Researcher: The target is an RNA polymerase sigma factor from Oscillospiraceae.

Target sequence: MEDSKIIELYESRDQQAISQSDMKYGGYCYSVGYNILGVREDTEECVNETWLRAWNSIPPQKPRMLSAFFGRITRNIAFDRYRASKAAKRGKGEIAAVLEELDECIPDNDTTESLCDGRHLEGLINEFLGELQERDRNIFLQRYWFAVPIKEISKKYAMNLNTVKASLFRSRNKLKALLEKEGVLL

Starting minibinder sequence: MSAFEEFMRLISKASKKSERLRRAYERFLRLLAESQRSSSSSSSSSSSSAKLAAAAFRVLIALIKVLRKE

Co-folded model of the target and the binder:
């Protein structure tokens, strides 16, 4: 089908515009997206989103070359998805670090879980947080609940990196001592 | 997408495997919803903020216990 006929389908709000776009340009858009994403399922989603964005753009846009128009949309979607995936991978690495640091504070045996039901454990944690100075408490929450990288905490509070690390170390040791004390008594 | 959003996804998935984690997570979500309805909290109510933070760490402790078993 000629590009001008496809554009007429978009302008008349005829959903055949999408099927005709996919028939003529789906392979091209797939190649564009796959070159960036490298994953079949992600690329197929990217191509499907290309048609939706074209549907919402025509009208009022009147592209002269649909290949260039669709290719640009596909590349933009693929790059956005690629950047989001890269950020997610970095976040998973930071989550692992946060969990490993906290794991060192928590007793290994089932005794802590059997002795500390949910409400008792919350009470212990509330006592721990209440014993921290406000700055140390805020740093601890940023690190261990919000999984903020230590470098970003350093920037946020205008603190030296080593000062942040020292604050976290002291706070972790206080938590560890509290949990060990309660585990021993029961 | 931040590390925190990935963290919440991990908690949500793991909550299907552990009743203690599921209960802790559901309580955290209830407290979070309550705190959001209080749009101008007079913060002398440190009890409400403290409960939310404590519930959050109960979730983390339960999550770590689940991950140790895997």
């Amino acid at each position: 089908m000629e590009d001008s006929k496809i554009i007429e389908l978009y302008e008349s709000r005829d959903q055949q515009a999408i099927s005709q776009s996919d028939m003529k340009y789906g392979g091209y858009c797939y190649s564009v997206g796959y070159n960036i994403l490298g994953v079949r399922e992600d690329t197929e989603e990217c191509v499907n989103e290309t048609w939706l964005r074209a549907w919402n753009s025509i009208p009022p846009q009147k592209p002269r070359m649909l290949s260039a128009f669709f290719g640009r949309i596909t590349r933009n979607i693929a790059f956005d998805r690629y950047r989001a995936s890269k950020a997610a991978k970095r976040g998973k690495g930071e989550i692992a670090a946060v969990l490993e640091e906290l794991d060192e504070c928590i007793p290994d045996n089932d005794t802590t879980e059997s002795l500390c039901d949910g409400r008792h454990l919350e009470g212990l944690i509330n006592e721990f947080l209440g014993e921290l100075q406000e700055r140390d408490r805020n740093i601890f929450l940023q690190r261990y609940w919000f999984a903020v990288p230590i470098k970003e905490i350093s920037k946020k509070y205008a603190m030296n990196l080593n000062t942040v690390k020292a604050s976290l170390f002291r706070s972790r040791n206080k938590l560890k001592a509290l949990l060990e004390k309660e585990g021993v008594l029961l | 997408m931040s590390a925190f959003e990935e963290f919440m996804r991990l908690i949500s998935k793991a909550s299907k495997k552990s009743e203690r984690l599921r209960r802790a997570y559901e309580r955290f979500l209830r407290l979070l919803a309550e705190s959001q309805r209080s749009s101008s909290s007079s913060s002398s109510s440190s009890s409400s903020s403290a409960k939310l933070a404590a519930a959050a760490f109960r979730v983390l402790i339960a999550l770590i216990k689940v991950l140790r078993k895997e």

Modeller: All the structures and binding outcomes here are computational predictions, and none has been measured.

Researcher: The first candidate is F7L, in the binder's first helix, where the phenylalanine lies against the target's I95, L99 and W145. What does it do?

Modeller: It is predicted to strengthen binding greatly, and the candidate becomes the parent sequence, the one that further mutations build on and are compared with. Leucine still meets the target's I95 and W145 but no longer reaches L99. A smaller nonpolar side chain may let the helix settle more comfortably than a rigid ring does.

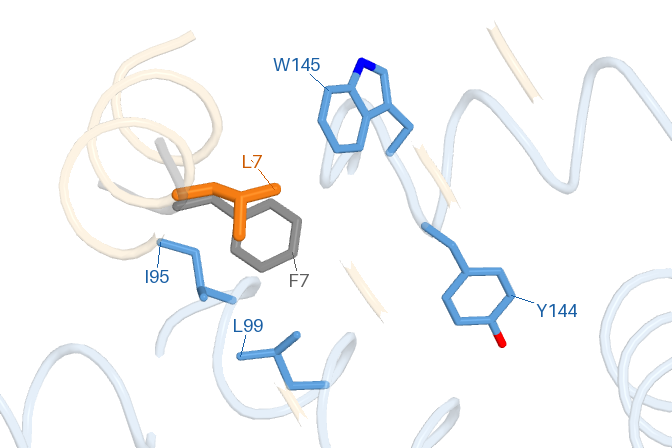
F7L with the target's I95, L99, Y144 and W145, showing the old side chain in gray, the new one in orange and target residues in blue. Each close-up shows one of several predicted models, with close polar atoms joined by dashes; the discussion ignores those that don't recur across predictions.

Researcher: What about F4H, a turn earlier in that helix? The binder's F4 rests on the target's W145 and F146.

Modeller: This candidate is superior by the score, so the parent sequence now carries both F7L and F4H. Histidine keeps both aromatic neighbors and adds a hydrogen bond to the backbone of the target's W145, while the binder's L60 gains contact with the target's Y144. The likely advantage is a ring that can both cover the surface and satisfy a polar backbone group.

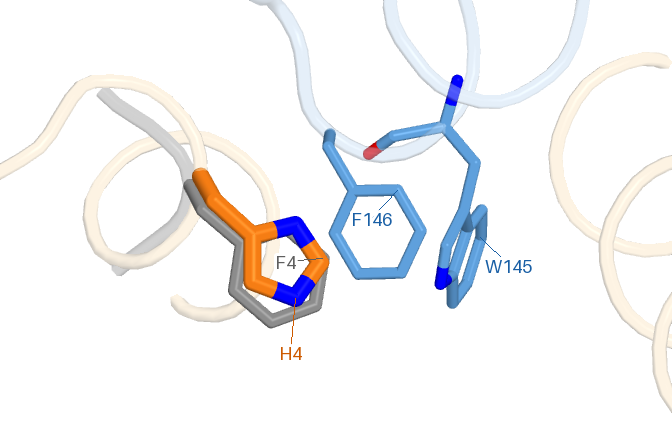
F4H with the target's W145 and F146.

Researcher: With H4 in place, the binder's L7 touches only the target's I95. How does restoring phenylalanine with L7F compare?

Modeller: It is predicted to bind far worse, so leucine stays. The ring reaches the target's I95, V98, L99 and W145, while the binder's E6 loses its contact with I95. Touching more residues need not mean fitting better. Leucine is favored with either residue at binder position 4, perhaps because the ring's bulk shifts the helix.

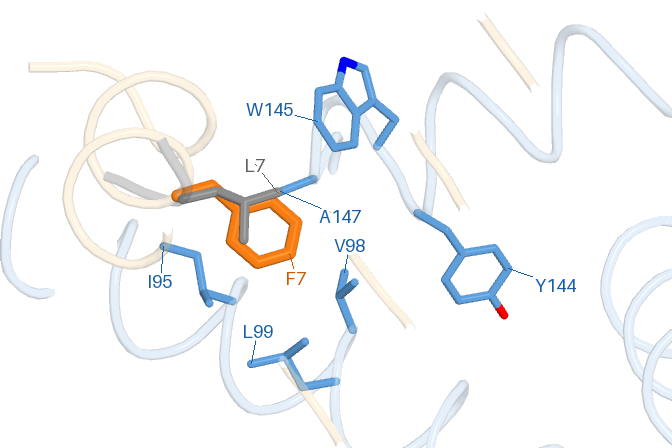
L7F with the target's I95, V98, L99, Y144, W145 and A147.

Researcher: In the binder's third helix, A53 touches the target's L141. What happens with A53N?

Modeller: Predicted binding is essentially unchanged, and the mutation is not carried forward. Asparagine keeps the L141 contact, and the binder's E6 picks up the target's A88. There seems to be room for a modest polar side chain here, but the amide finds no hydrogen bond on the target.

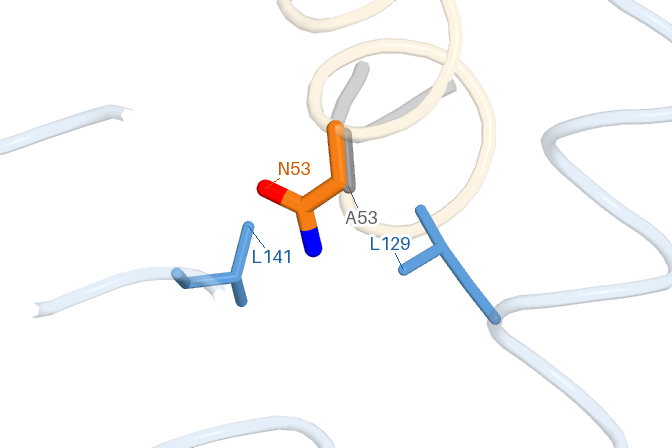
A53N with the target's L129 and L141.

Researcher: Farther along that helix, the binder's L60 sits against the target's L102, Y144 and W145. How does L60G fare?

Modeller: It is expected to reduce affinity sharply and is set aside. The complex can't be modelled reliably, so there are no new contacts to describe. Glycine removes the whole nonpolar side chain and also tends to destabilize helices, and either effect could be responsible.

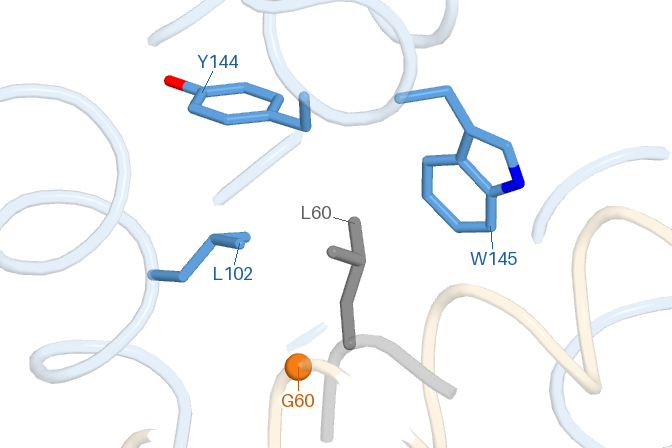
L60G with the target's L102, Y144 and W145.

Researcher: S18D changes a binder loop, where the serine has no lasting contact with the target. Does it matter?

Modeller: The candidate is level with the parent sequence by the score, so S18 remains. Aspartate doesn't engage the target either, and its charge is presumably too far from the interface to have much effect.

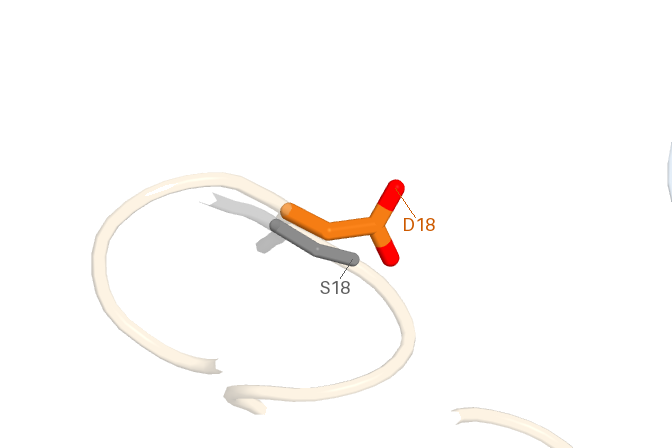
S18D, with no target residue near enough to be drawn.

Researcher: Back in the third helix, the binder's F57 nestles among the target's I125, F140, L141 and Y144. What comes of F57M?

Modeller: It is predicted to bind about as well, and the parent sequence keeps phenylalanine. Methionine holds on to the target's I125, F140 and L141 and trades Y144 for L102. This suggests that the pocket accepts a sizable nonpolar side chain whether or not it is aromatic.

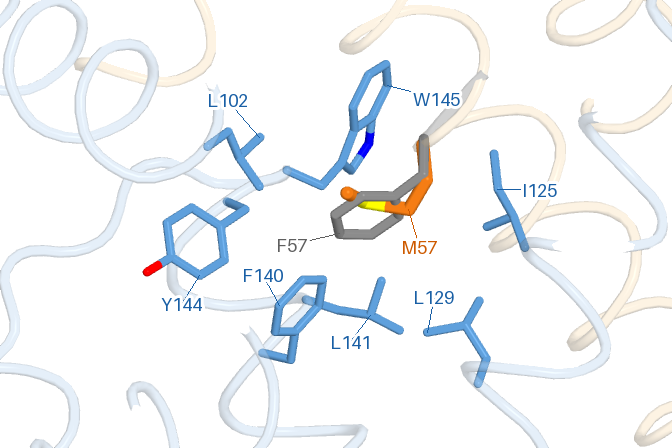
F57M with the target's L102, I125, L129, F140, L141, Y144 and W145.

Researcher: And L60M, replacing the binder leucine that meets the target's L102, Y144 and W145?

Modeller: The computed effect is neutral, so it isn't adopted. Methionine keeps the target's L102 and W145 but lets go of Y144. The binder's F57 gains the target's L129, the binder's L63 loses the target's L99, and the binder's R27 moves away from the like-charged target R119. Taken with the glycine result, this suggests that position 60 needs nonpolar bulk but allows some freedom of shape.

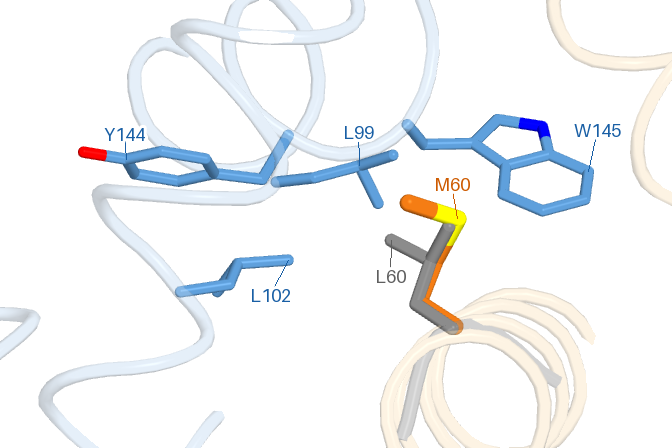
L60M with the target's L99, L102, Y144 and W145.

Researcher: A turn later, the binder's L63 leans on the target's L99. What is the prediction for L63A?

Modeller: The mutation is computed to be unfavorable, and L63 is retained. Alanine makes no consistent contact with the target. The binder's A3, I11 and A53 also lose their contacts with the target's G91, W145 and L141, respectively. The leucine may therefore help seat the binder as a whole, besides covering L99.

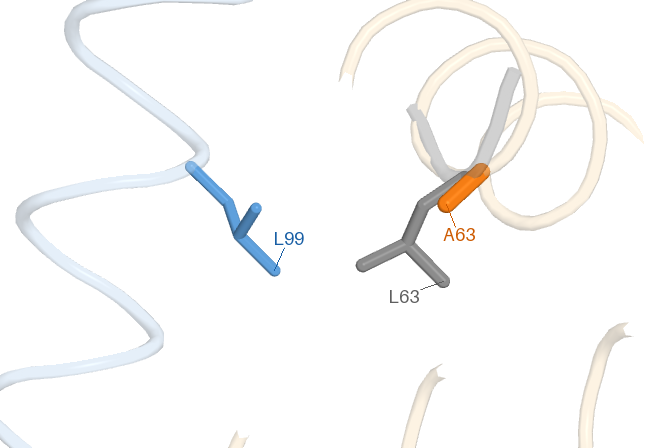
L63A with the target's L99.

Researcher: Near the start of the first helix, the binder's A3 lies against the target's G91. What does A3R do?

Modeller: Expected affinity hardly moves, and the parent sequence stays as it is. Arginine touches the target's G91, E94, A147 and P149, hydrogen bonds to the A147 backbone and forms a salt bridge with E152. The cost of immobilizing a long side chain and stripping water from its charge may cancel what those interactions offer.

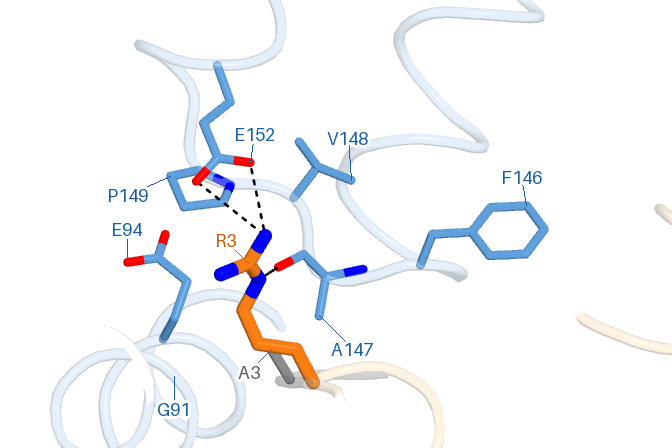
A3R with the target's G91, E94, F146, A147, V148, P149 and E152.

Researcher: The binder's A54, in the third helix, meets the target's I125 and N126. How about A54S?

Modeller: The score doesn't separate it from the parent sequence, so alanine remains. Serine hydrogen bonds to both the side chain and the backbone of the target's N126, but loses the I125 contact. It looks like an even exchange of nonpolar contact for polar bonds, made by a residue that is still small and uncharged.

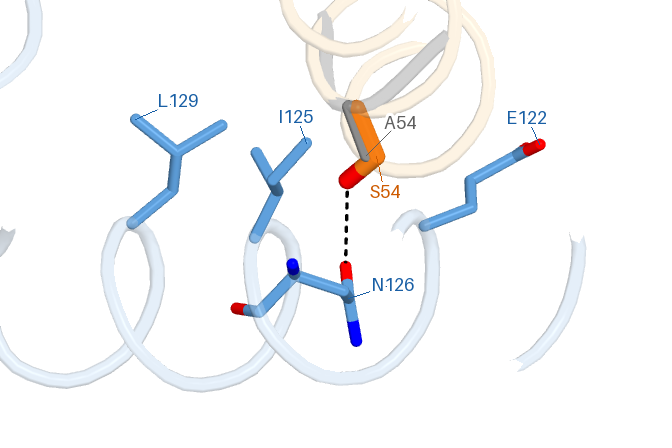
A54S with the target's E122, I125, N126 and L129.

Researcher: In the same helix, the binder's A56 faces the target's W145. What follows from A56L?

Modeller: It is predicted to weaken binding substantially and is dropped. Leucine still touches the target's W145, which now also meets the binder's L52 and A53, and the binder's R58 gains close contact with the target's E122. However, the binder's M8, I11 and F28 all lose W145. The small alanine probably leaves room for the tryptophan to nest among the binder's helices, and leucine takes up that space.

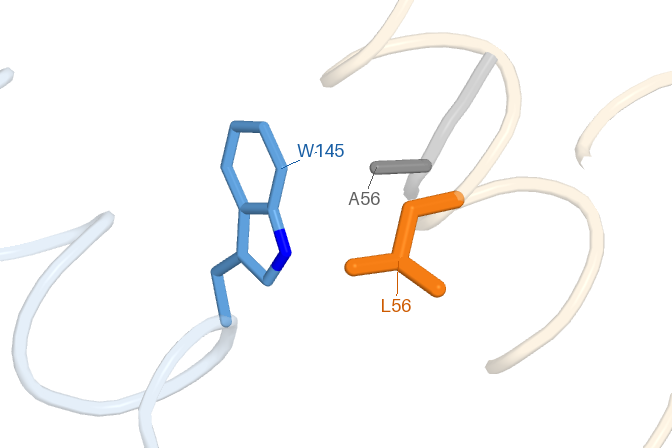
A56L with the target's W145.

Researcher: K51E reverses a charge in the binder's third helix. The lysine only grazes the target's E122 and N126. What is the result?

Modeller: No real change in affinity is predicted, and K51 stays. Glutamate just brushes the target's N126, while the binder's R58 comes into closer contact with the target's E122. Position 51 seems peripheral enough to take either charge.

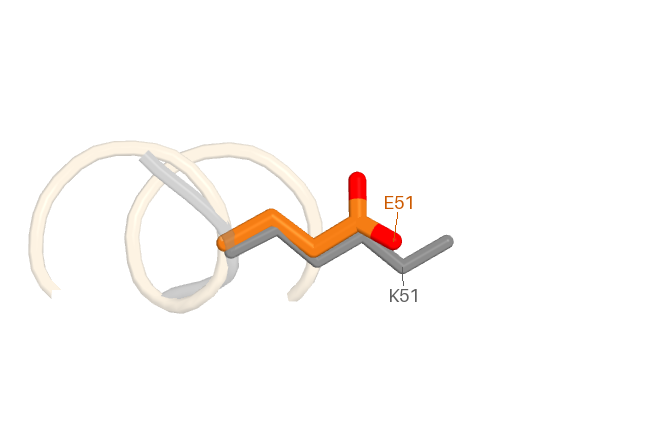
K51E, with no target residue close enough to be shown.

Researcher: Returning to the first helix, what about L7K, in place of the binder leucine resting on the target's I95?

Modeller: That candidate is inferior by the score, so L7 is kept. Lysine touches the target's I95 and W145 and hydrogen bonds to the W145 backbone, and the binder's E6 gains the target's G91. Meanwhile, the binder's A53 and L60 lose the target's L141 and Y144, respectively. The bond probably fails to repay placing a charge in nonpolar surroundings. Of the residues tried here, the compact, uncharged leucine appears to fit best.

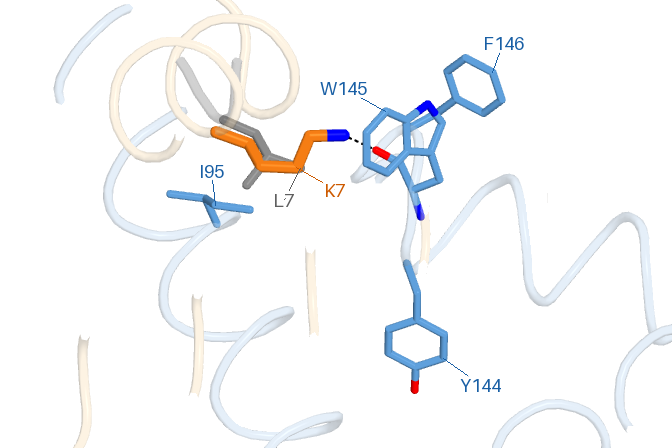
L7K with the target's I95, Y144, W145 and F146.

Researcher: In the binder's second helix, L31 makes only glancing contact with the target's E122. How does L31E do?

Modeller: It is predicted to bind worse and is not taken up. The new glutamate has no persistent target contact. The binder's R58 loses its salt bridge to the target's E122, and the binder's R27 loses close contact with that same residue. The binder's L60 also loses the target's Y144, though the binder's R20 gains a hydrogen bond to the target's E113 backbone. An acid here may repel E122 or compete with it for the binder's arginines.

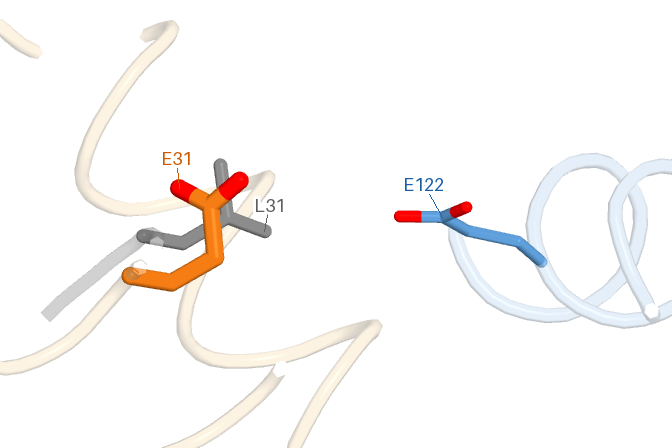
L31E with the target's E122.

Researcher: What does A54D do, at the binder alanine that sits against the target's I125 and N126?

Modeller: It is computed to be strongly unfavorable, leaving the parent sequence unchanged. Aspartate keeps both neighbors and hydrogen bonds to the target's N126 backbone. The binder's R27 draws away from the target's R119 and loses close contact with E122, and the binder's A53 loses the target's L141. Since serine is tolerated, polarity alone is an unlikely cause. More plausibly, the site resists a larger, negatively charged group beside the target's nonpolar I125 and near its acidic E122.

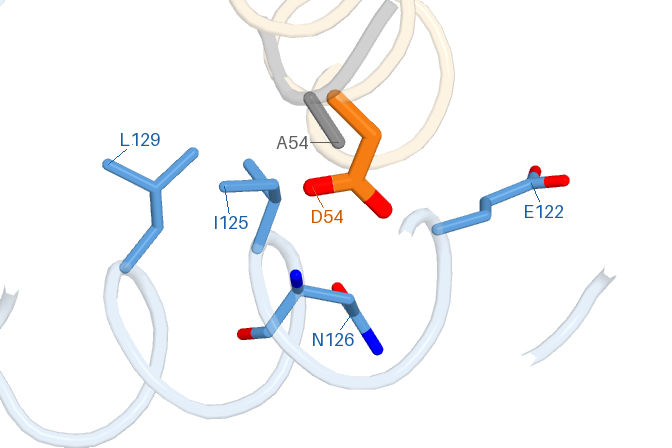
A54D with the target's E122, I125, N126 and L129.

Researcher: The binder's H4 touches the target's W145 and F146 and hydrogen bonds to the W145 backbone. How does H4W compare?

Modeller: A large drop in affinity is expected, so histidine stays. Tryptophan still touches the target's W145 but loses F146 and the hydrogen bond. Contacts shift along the binder's third helix too: A54 and F57 gain the target's E122 and W145, while A53 and L60 lose its L141 and Y144. Histidine is favored over both phenylalanine and tryptophan, which suggests that a small ring with a well-placed polar group matters more than aromatic area.

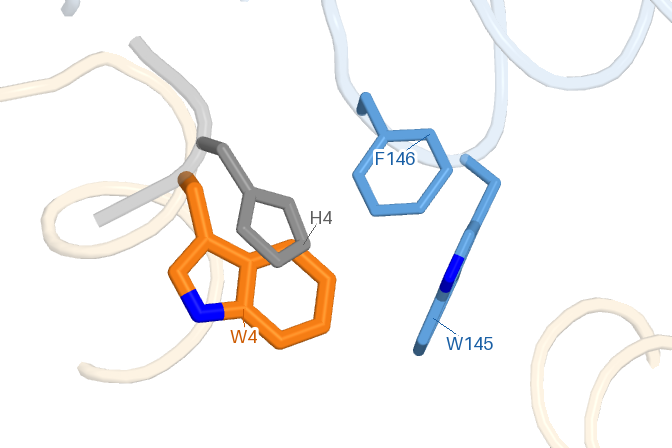
H4W with the target's W145 and F146.

Researcher: And F57H, where the binder's phenylalanine is surrounded by the target's I125, F140, L141 and Y144?

Modeller: This mutation is predicted to weaken binding severely and is discarded. No dependable bound arrangement emerges, so its contacts are unknown. Given that methionine is tolerated, the pocket probably depends on nonpolar character, which histidine's polar ring supplies poorly.

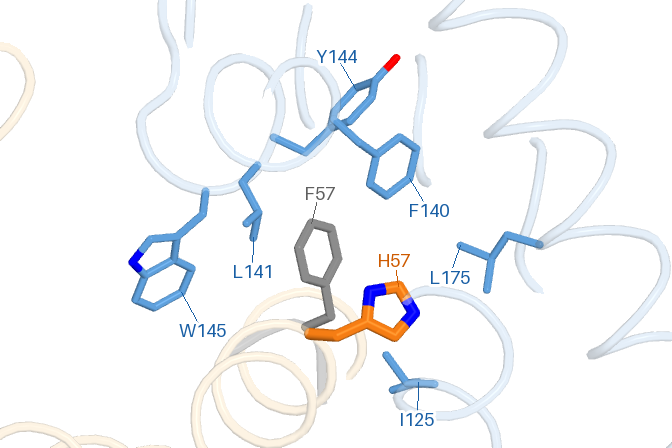
F57H laid onto the parent sequence's pose, with the target's I125, F140, L141, Y144, W145 and L175.

Researcher: Which design comes out best overall?

Modeller: The one carrying F4H and F7L. It is predicted to bind far better than the starting design, and its interface is modelled with confidence.

Final sequence: MSAHEELMRLISKASKKSERLRRAYERFLRLLAESQRSSSSSSSSSSSSAKLAAAAFRVLIALIKVLRKE

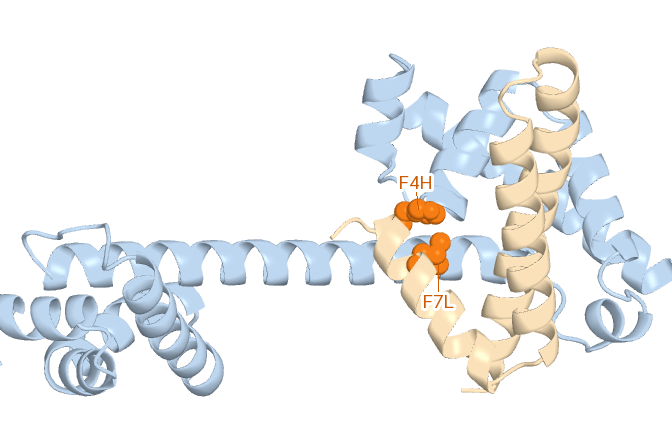
The whole final complex, with the target in pale blue, the binder in pale orange and the side chains that differ from the start as orange spheres.

Researcher: So what does this target want from a binder?

Modeller: The predictions favor a closely fitted nonpolar surface around the target's W145 and the neighboring patch of L99, L102, I125, F140, L141 and Y144. On the binder, that means phenylalanine or methionine at 57, leucine or methionine at 60, and leucine at 63. Alanine at 56 seems to leave room for W145 to lie against the binder's M8, I11 and F28. In the first helix, the favored residues are leucine at 7, against the target's I95, and histidine at 4, bonding to the W145 backbone. Position 54 suits something small and uncharged, either alanine or serine.

The binder's I61 and I64 extend the nonpolar surface, while its R20, R27, R58 and R68 form salt bridges with the target's E113, E122 and D103. None of these is mutated, so their individual worth is unknown. Binder positions 3, 18, 51 and 53 accept the changes tried without predicted gain.

The predictions argue against extra bulk at binder positions 4, 7 and 56, stripping the side chain down at 60 or 63, a polar ring at 57, lysine at 7, and acids at 31 or 54 near the target's E122. They favor preserving the fit of the nonpolar core over adding contacts or hydrogen bonds for their own sake.